A nanobody against a Parcubacteria nucleotidyltransferase domain

The target is a polymerase beta nucleotidyltransferase domain-containing protein from the unclassified Parcubacteria group, and the sequence used here may be only one domain of it. Its binding site consists of a helical face with exposed aromatic and polar side chains, a neighbouring strand and nearby loops. All structures and binding outcomes described here are computed predictions, not measurements.

Target sequence: MAKKISKKVRNIVKEYVSELKNDIDIDRVIVFGSQVNGKASSASDIDVAIVSDFFDSNKYNYSYLFQKLWKVKNSNIDPVGYSPRDYRAKTPSPLLSEIRQNGLELA

Starting nanobody: DVQLVESGGGVVQPGGSLRLSCVASGYTGSIIEWGWYRQAPGKEREKVAHILLDGDTYYADSAKGRFTISRDESKNTVYLQMNSLRPEDTAAYYCRAFYLEPGKYYWGQGTLVTVSS

Predicted structure:
């Protein structure tokens, strides 16, 4: 299947990433799940993986993903975070495998 | 496997109050975020409230001033106190939790709230 997301979803994700970048460096942004496999409605959750050194070993840093969600109007973003080391894991979880194989990386 | 079970829903008149509870079981990992969501018939599911690991809370505009999210970590339980209820609050209410390991969202089965005049 072609990996595509709507213009609306792309803009929502860009706004969210812009809020994160005010405070953290982001290595990669990957949209995955229903939005990229062609099964999403306009109301579907937007699954986004954020790769950043910021998520290395401190669980309180992970909360930051959820704090910034409330600055993006009318968004249903479900974020997950990975350090670059965890993203490159030799034995990825099923979710990480899906993200790496089927996700759409944004510039 | 993680299970989230909501309770406390019911039928109440406009202006009434309800307190929802959601108990997580089956796994003891760190919960980074708890959330309450709702879905009225024929409408999209919407965020109502979040409480984060550090205790910070966030509310939808429709909930501010009327609803309060809180948690009891010793009981793996999140609450939604709903005051000044209105007919438009009628919905199925769902709790959700994000567990750091394995980095996954879990949903409850929902509890119905009906506000009828």
């Amino acid at each position: 299947m072609a990996k595509k997301i709507s213009k609306k979803v792309r803009n929502i994700v860009k706004e969210y990433v812009s809020e994160l970048k005010n405070d953290i460096d982001i290595d990669r942004v990957i949209v995955f799940g229903s939005q990229v496999n062609g099964k999403a409605s306009s109301a579907s959750d937007i699954d986004v993986a954020i790769v950043s050194d910021f998520f290395d070993s401190n669980k309180y840093n992970y909360s930051y993903l959820f704090q910034k969600l409330w600055k993006v109007k009318n968004s249903n973003i479900d974020p997950v975070g990975y350090s670059p080391r965890d993203y490159r894991a030799k034995t990825p979880s099923p979710l990480l495998s899906e993200i790496r194989q089927n996700g759409l990386e944004l510039a | 496997d993680v299970q989230l079970v909501e309770s406390g829903g019911g039928v109440v008149q406009p202006g009434g109050s309800l307190r929802l509870s959601c108990v997580a079981s089956g796994y003891t990992g760190s919960i980074i975020e708890w959330g309450w969501y709702r879905q009225a018939p024929g409408k999209e599911r919407e965020k109502v409230a979040h409480i984060l690991l550090d205790g910070d809370t966030y509310y939808a505009d429709s909930a501010k001033g009327r609803f309060t999210i809180s948690r009891d970590e010793s009981k793996n339980t999140v609450y939604l106190q709903m005051n000044s209820l209105r007919p438009e609050d009628t919905a199925a209410y769902y709790c959700r939790a994000f567990y750091l390991e394995p980095g996954k969202y879990y949903w409850g089965q929902g509890t119905l709230v009906t506000v009828s005049s």

Numbering is sequential along each chain, with no antibody scheme. On the target, the helical face runs from K59 to W70 and the strand from D78 to Y82. The nanobody's CDR1 and CDR2 loops lie against the helix, while CDR3 spans helix and strand. Each trial edits the best design so far, called the working design, and is compared with it.

The first trial is F98I, and predicted binding moves sharply downward. The binder's F98, in CDR3, nestles against Y62, F66 and V80 of the target, where helix and strand meet. With isoleucine there is no reliable model of the complex, so new contacts cannot be described. A plausible inference is that this junction needs the reach and flat face of a ring, which a shorter, branched side chain cannot supply despite being hydrophobic. F98 stays.

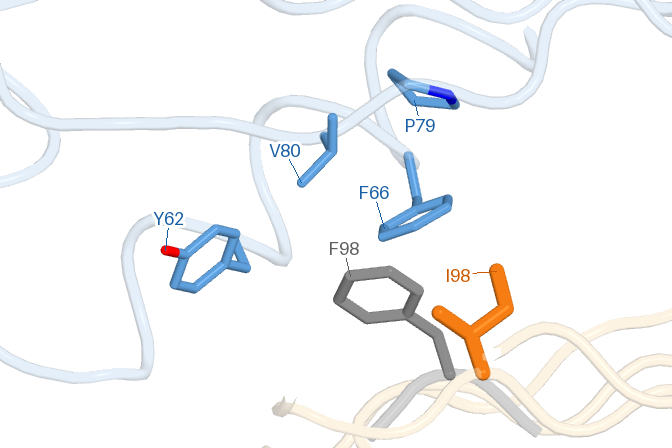
F98I beside target residues Y62, F66, P79 and V80, with the old side chain in gray, the new one in orange and the target's residues in blue. Here and below, any dashes link polar atoms that lie close in one sampled model; the text goes by what most predictions agree on, which may be fewer bonds.

Carrying I32A, the modelled complex appears about as stable as that of the working design. In CDR1, the binder's I32 rests against the target's Y62, S63 and F66. Alanine only grazes Y62 and F66, while the binder's L52 picks up the contact with S63. The packing lost at position 32 seems to be either modest in value or offset by this neighbour. With no gain, the edit is not kept.

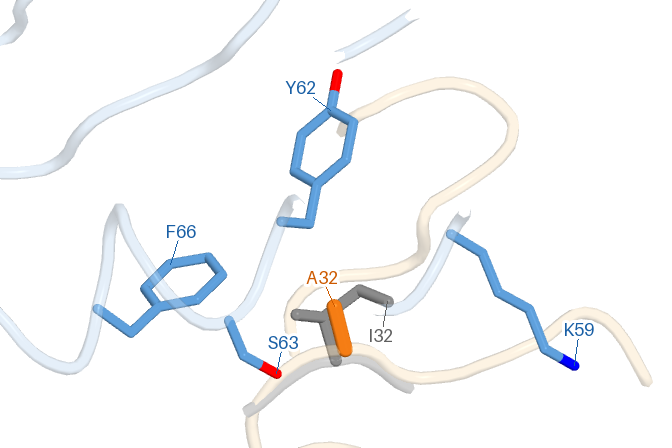
I32A with target residues K59, Y62, S63 and F66.

Applied to the working design, I32L is predicted to be neutral for binding. Leucine has the same volume as isoleucine but branches farther from the backbone. It keeps the target's Y62 and exchanges S63 and F66 for K59. One patch of the helix apparently serves about as well as the other, and I32 remains.

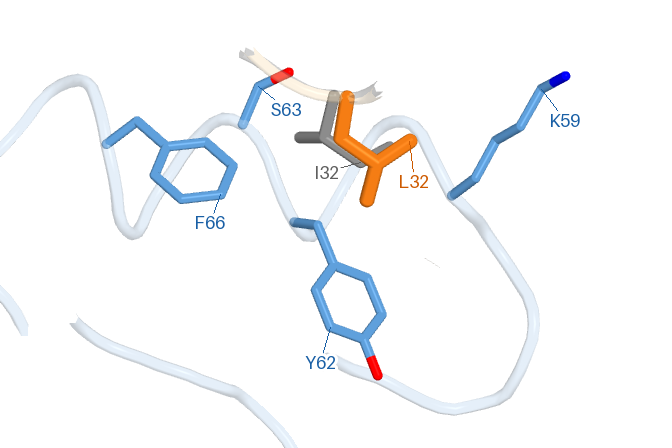
I32L with target residues K59, Y62, S63 and F66.

With Y58W, predicted affinity for the target falls steeply. The binder's Y58, in CDR2, lies against the target's Q67 and W70, and the tryptophan variant yields no trustworthy bound arrangement. The larger double ring may not fit the space beside W70, and it also lacks tyrosine's hydroxyl. Whichever matters more, aromatic character alone does not seem sufficient here, and Y58 is retained.

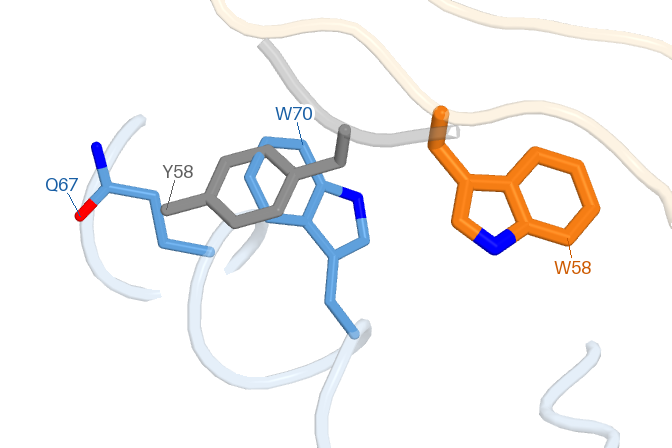
Y58W with target residues Q67 and W70.

The next edit, I32V, matches the working design in predicted binding. Valine, one carbon smaller than isoleucine, still meets the target's Y62 and F66 but no longer reaches S63. Alanine, leucine and valine all fare like the original, which suggests that position 32 is forgiving of size and shape among these aliphatic side chains. The working design keeps I32.

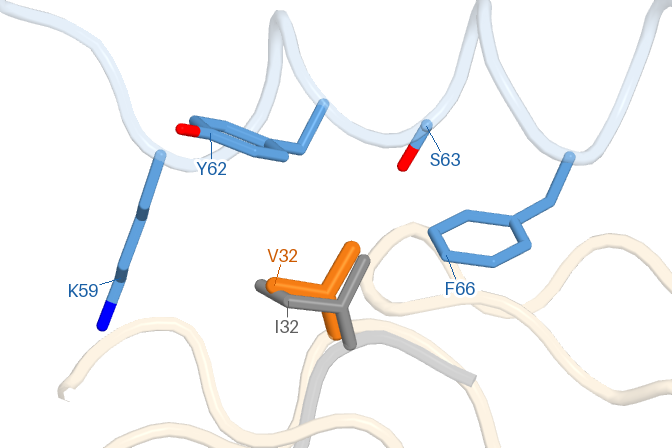
I32V with target residues K59, Y62, S63 and F66.

For L53I and L100Y together, the predicted direction of binding is upward. Both binder positions keep their target partners: I53 in CDR2 sits against K59 and Y60, and Y100 in CDR3 against K59 and Y62. Elsewhere, the binder's S30 now leans on the target's K59, framework residue R45 gains a backbone hydrogen bond with the target's N76, and I32 loses touch with the target's S63.

A tyrosine ring could offer a broader surface to the lysine chain and the neighbouring aromatic, and isoleucine could fit its niche more closely. Neither edit is tested alone, however, so the credit belongs to the pair. Both enter the working design.

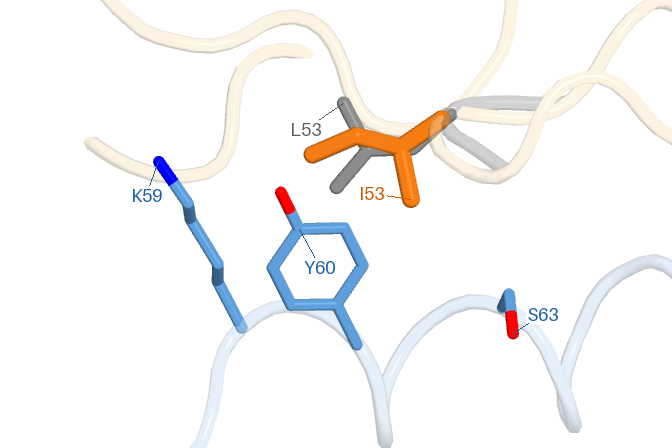
L53I with target residues K59, Y60 and S63.

With D56N in place, the complex is predicted to be about as stable as before. The binder's D56, in CDR2, makes no lasting contact with the target, and neither does asparagine. Removing the charge while preserving the shape seems to matter little at a position outside the contact surface. The edit is set aside.

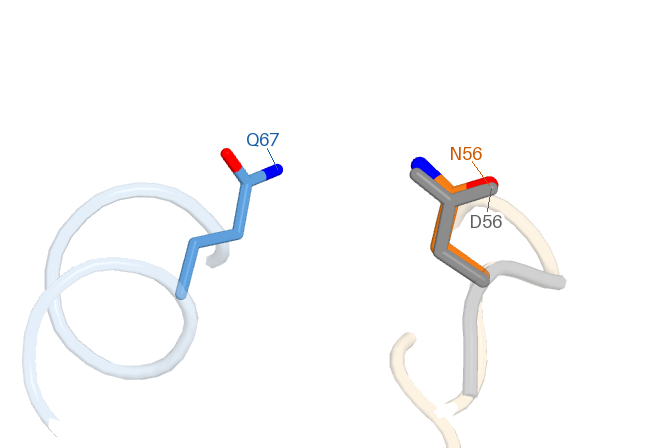
D56N with target residue Q67.

Introduced into the working design, R96F strongly disfavors binding in the prediction. The binder's R96, in CDR3, forms a salt bridge with D78 on the target's strand. The phenylalanine variant cannot be placed on the target with confidence. The likely reason is that it removes the charge pairing and confronts a carboxylate with a nonpolar ring that can donate no conventional hydrogen bond. R96 stays.

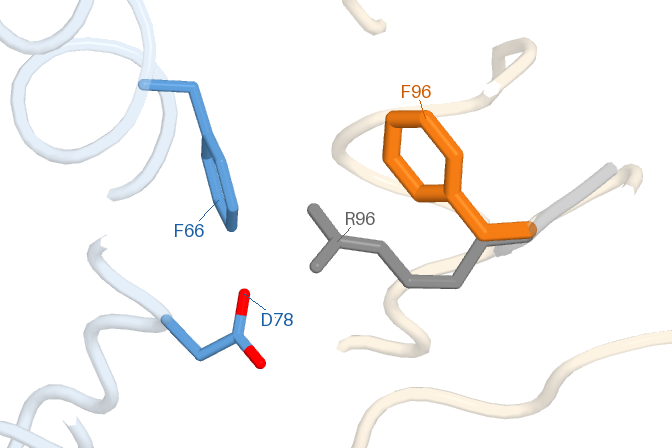
R96F, laid onto the earlier design's pose, with target residues F66 and D78.

Given D56F, affinity for the target will probably decrease. Where aspartate has no steady partner, phenylalanine merely brushes the target's Q67. The binder's Y58 loses its contact with that glutamine, Y105 loses the target's P79, and the bond between R45 and the target's N76 disappears. The binder's D54 gains a hydrogen bond to Q67 and I32 regains S63, evidently without making up the difference. Since asparagine is tolerated here, the bulky ring is a likelier cause than the lost charge, perhaps because it unsettles neighbouring contacts. D56 is retained.

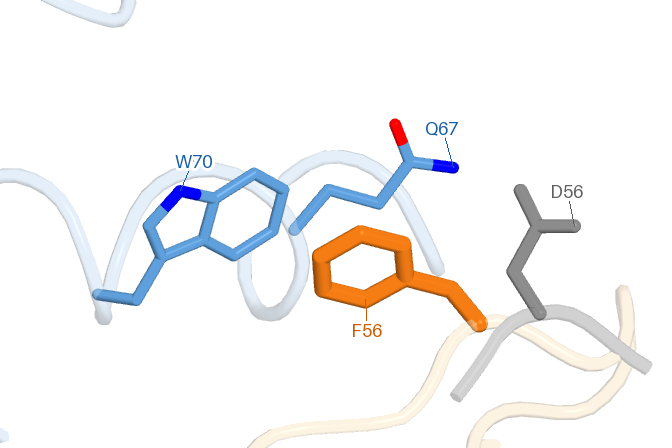
D56F with target residues Q67 and W70.

In the next trial, E33L outperforms the working design in predicted binding. The binder's E33, in CDR1, lies against the target's F66, and leucine does the same. The only other change is the loss of the bond between the binder's R45 and the target's N76. The gain therefore seems to come from better matched chemistry: a carboxylate pays to shed water beside a nonpolar ring, whereas leucine benefits from being buried there. L33 is carried forward.

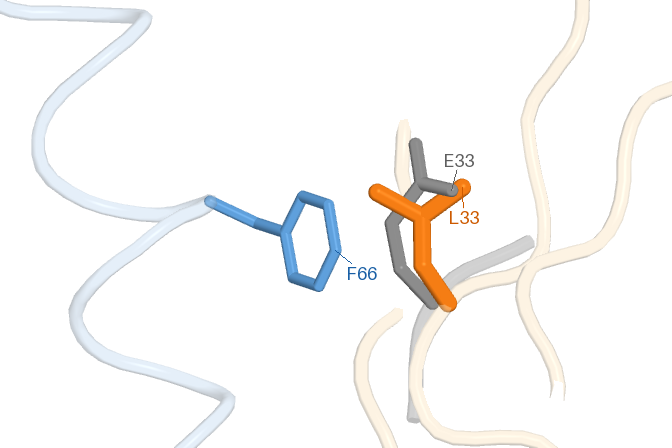
E33L with target residue F66.

Under Y105A, predicted binding heads downward. The binder's Y105, in CDR3, contacts the target's F66, D78 and P79 and forms a hydrogen bond to the backbone of P79. Alanine sustains none of this. The binder's K47 also loses its hydrogen bond to the backbone of the target's S75, and L52 slips off F66, although D54 settles against Y60. Tyrosine appears to suit this spot because its ring covers nonpolar surface while its hydroxyl can reach the strand backbone. Y105 stays.

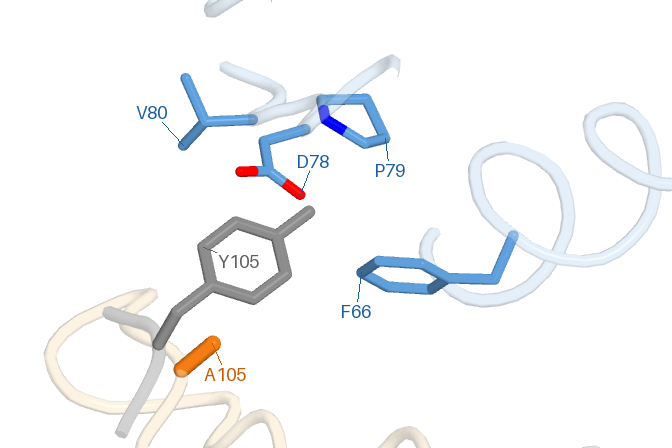
Y105A with target residues F66, D78, P79 and V80.

Carrying S30T, the complex appears as stable in the model as the working design's. The binder's S30, in CDR1, both touches the target's K59 and forms a hydrogen bond with it, while threonine keeps only the touch. Elsewhere, a salt bridge to the target's D45 passes from the binder's R45 to its R96. The hydrogen bond to K59 may be worth little, as is common for an exposed, flexible lysine. The edit is not adopted.

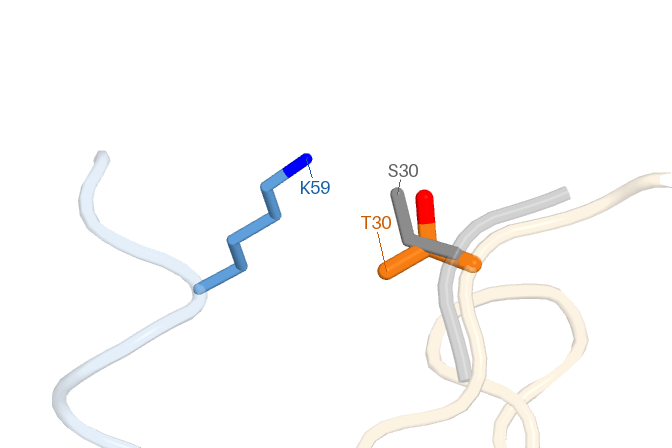
S30T with target residue K59.

Applied together, Y58S and Y105N are predicted to disfavor binding heavily. At binder position 58, serine still meets the target's W70 but gives up Q67. At position 105, asparagine only skims the target's D78, losing F66, P79 and the backbone hydrogen bond. The binder's K47 moves its hydrogen bond from the backbone of the target's S75 to that of L69, and H50 gains contact with F66. Small polar side chains apparently cannot replace the surface of these two rings. The result agrees with Y105A, but the share due to each edit is unknown. Both tyrosines remain.

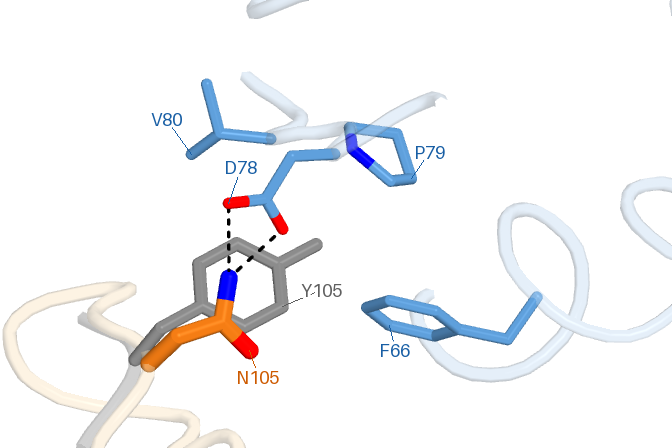
Y105N with target residues F66, D78, P79 and V80.

With L52Y and D54A, both in CDR2, affinity is expected to stay put. Y52 keeps leucine's contacts with the target's S63, F66 and Q67 and adds hydrogen bonds to W70 and the backbone of F66. A54 rests on the target's Y60, where aspartate only grazes Y60 and S63. The binder's D56 gains a hydrogen bond to Q67, and K47 loses its bond to the S75 backbone. The richer contacts do not explain the unchanged outcome. New hydrogen bonds may only repay the cost of displacing water, or the edits may offset each other. Neither is kept.

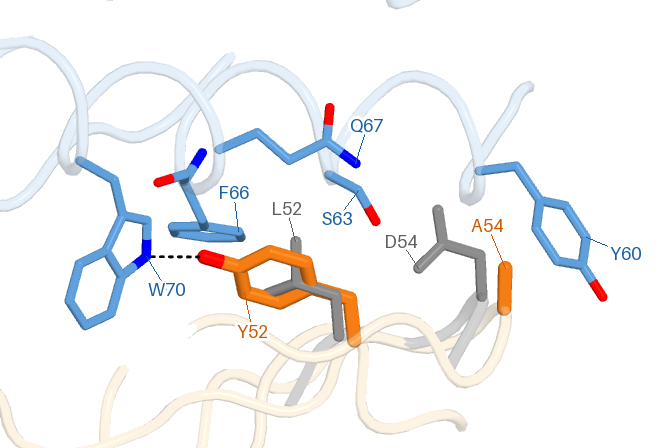
L52Y and D54A with target residues Y60, S63, F66, Q67 and W70.

Set against the working design, G103K comes out ahead in predicted binding. The binder's G103, in CDR3, has no side chain and makes only glancing contact with the target's V80 and L95. Lysine reaches the target's Y62 and Y82, while the binder's K47 loses its hydrogen bond to the backbone of the target's S75. Lysine's long hydrocarbon stem can lie along aromatic rings, and its charged tip may interact with their faces. No salt bridge appears, so added surface against the tyrosines is the likelier source of the gain. K103 joins the working design.

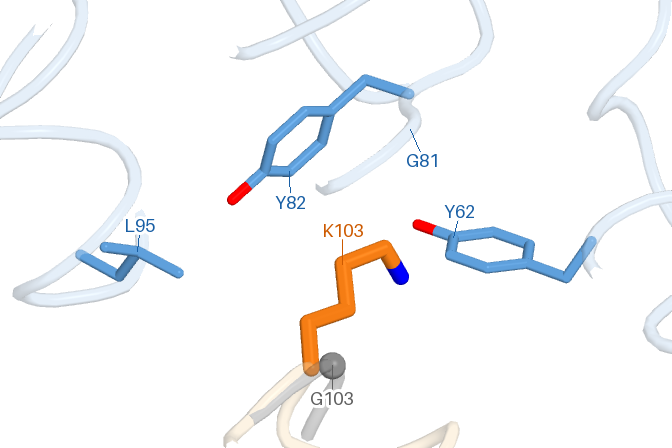
G103K with target residues Y62, G81, Y82 and L95.

For D54T, predicted binding moves in neither direction. Aspartate and threonine at this CDR2 position both sit at the fringe of the target's Y60 and S63, and the binder's I32 regains contact with S63. Position 54 seems too peripheral for this change of charge and shape to register. D54 remains.

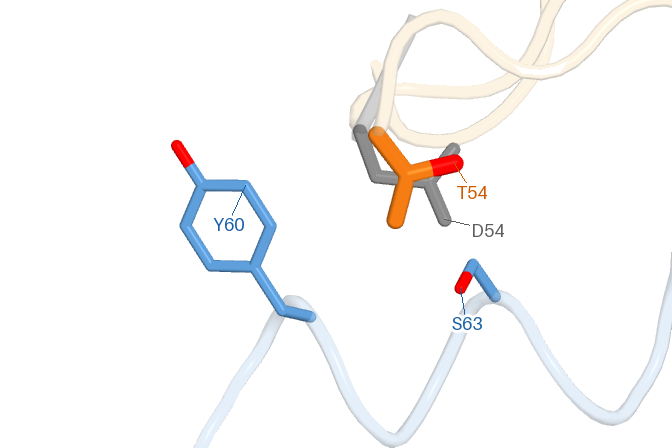
D54T with target residues Y60 and S63.

Bearing H50L, the modelled complex appears less stable than that of the working design. The binder's H50, in CDR2, lies against the target's W70 and forms a hydrogen bond with it. Leucine preserves the contact but cannot make the bond, and new hydrogen bonds from the binder's D54 and D56 to the target's Q67 do not compensate. The indole of W70 seems to prefer a polar ring that can both touch it and bond with it. H50 is kept.

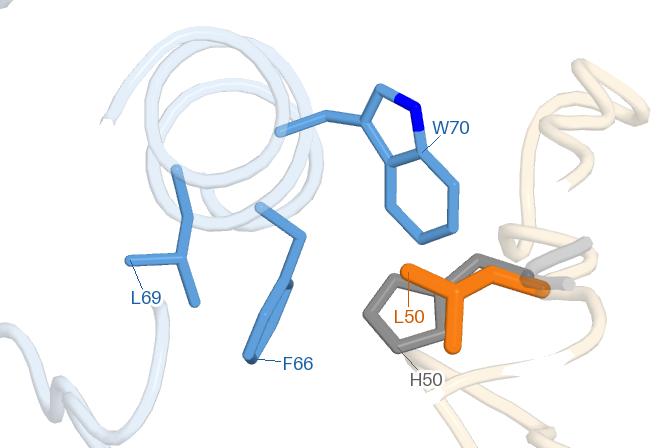
H50L with target residues F66, L69 and W70.

The best design overall carries E33L, L53I, L100Y and G103K. It is predicted to bind far better than the starting nanobody, and its interface is modelled with confidence.

Final nanobody: DVQLVESGGGVVQPGGSLRLSCVASGYTGSIILWGWYRQAPGKEREKVAHILIDGDTYYADSAKGRFTISRDESKNTVYLQMNSLRPEDTAAYYCRAFYYEPKKYYWGQGTLVTVSS

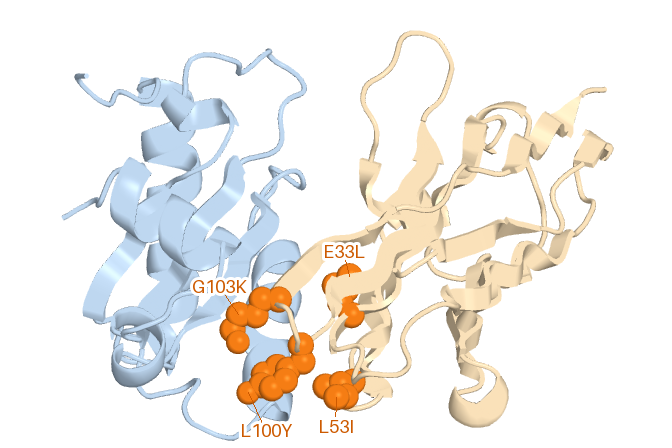
The whole final complex, with the target in pale blue, the binder in pale orange and the side chains that differ from the start as orange spheres.

The predictions favor a binder that covers the target's aromatic residues and meets its polar groups with specific partners. Around the target's Y62, F66 and V80, they favor phenylalanine at binder position 98, with leucine rather than glutamate at 33 beside F66. Along the strand, they favor arginine at 96 for D78, tyrosine at 105 for P79 and its backbone, and lysine at 103 to reach Y82 and Y62. The target's W70 is best served, among the residues tried, by histidine at 50 and tyrosine at 58. Near the target's K59, isoleucine at 53 and tyrosine at 100 are favored as a pair.

Binder positions 30, 32 and 54 accept the modest changes tried, and 56 accepts asparagine. The predictions argue against replacing the rings at 98 and 105 with smaller side chains, making 50 or 96 nonpolar, and adding aromatic bulk at 56 or 58. Extra contacts alone do not ensure better predicted binding, which seems to depend more on how well each side chain suits the surface it faces.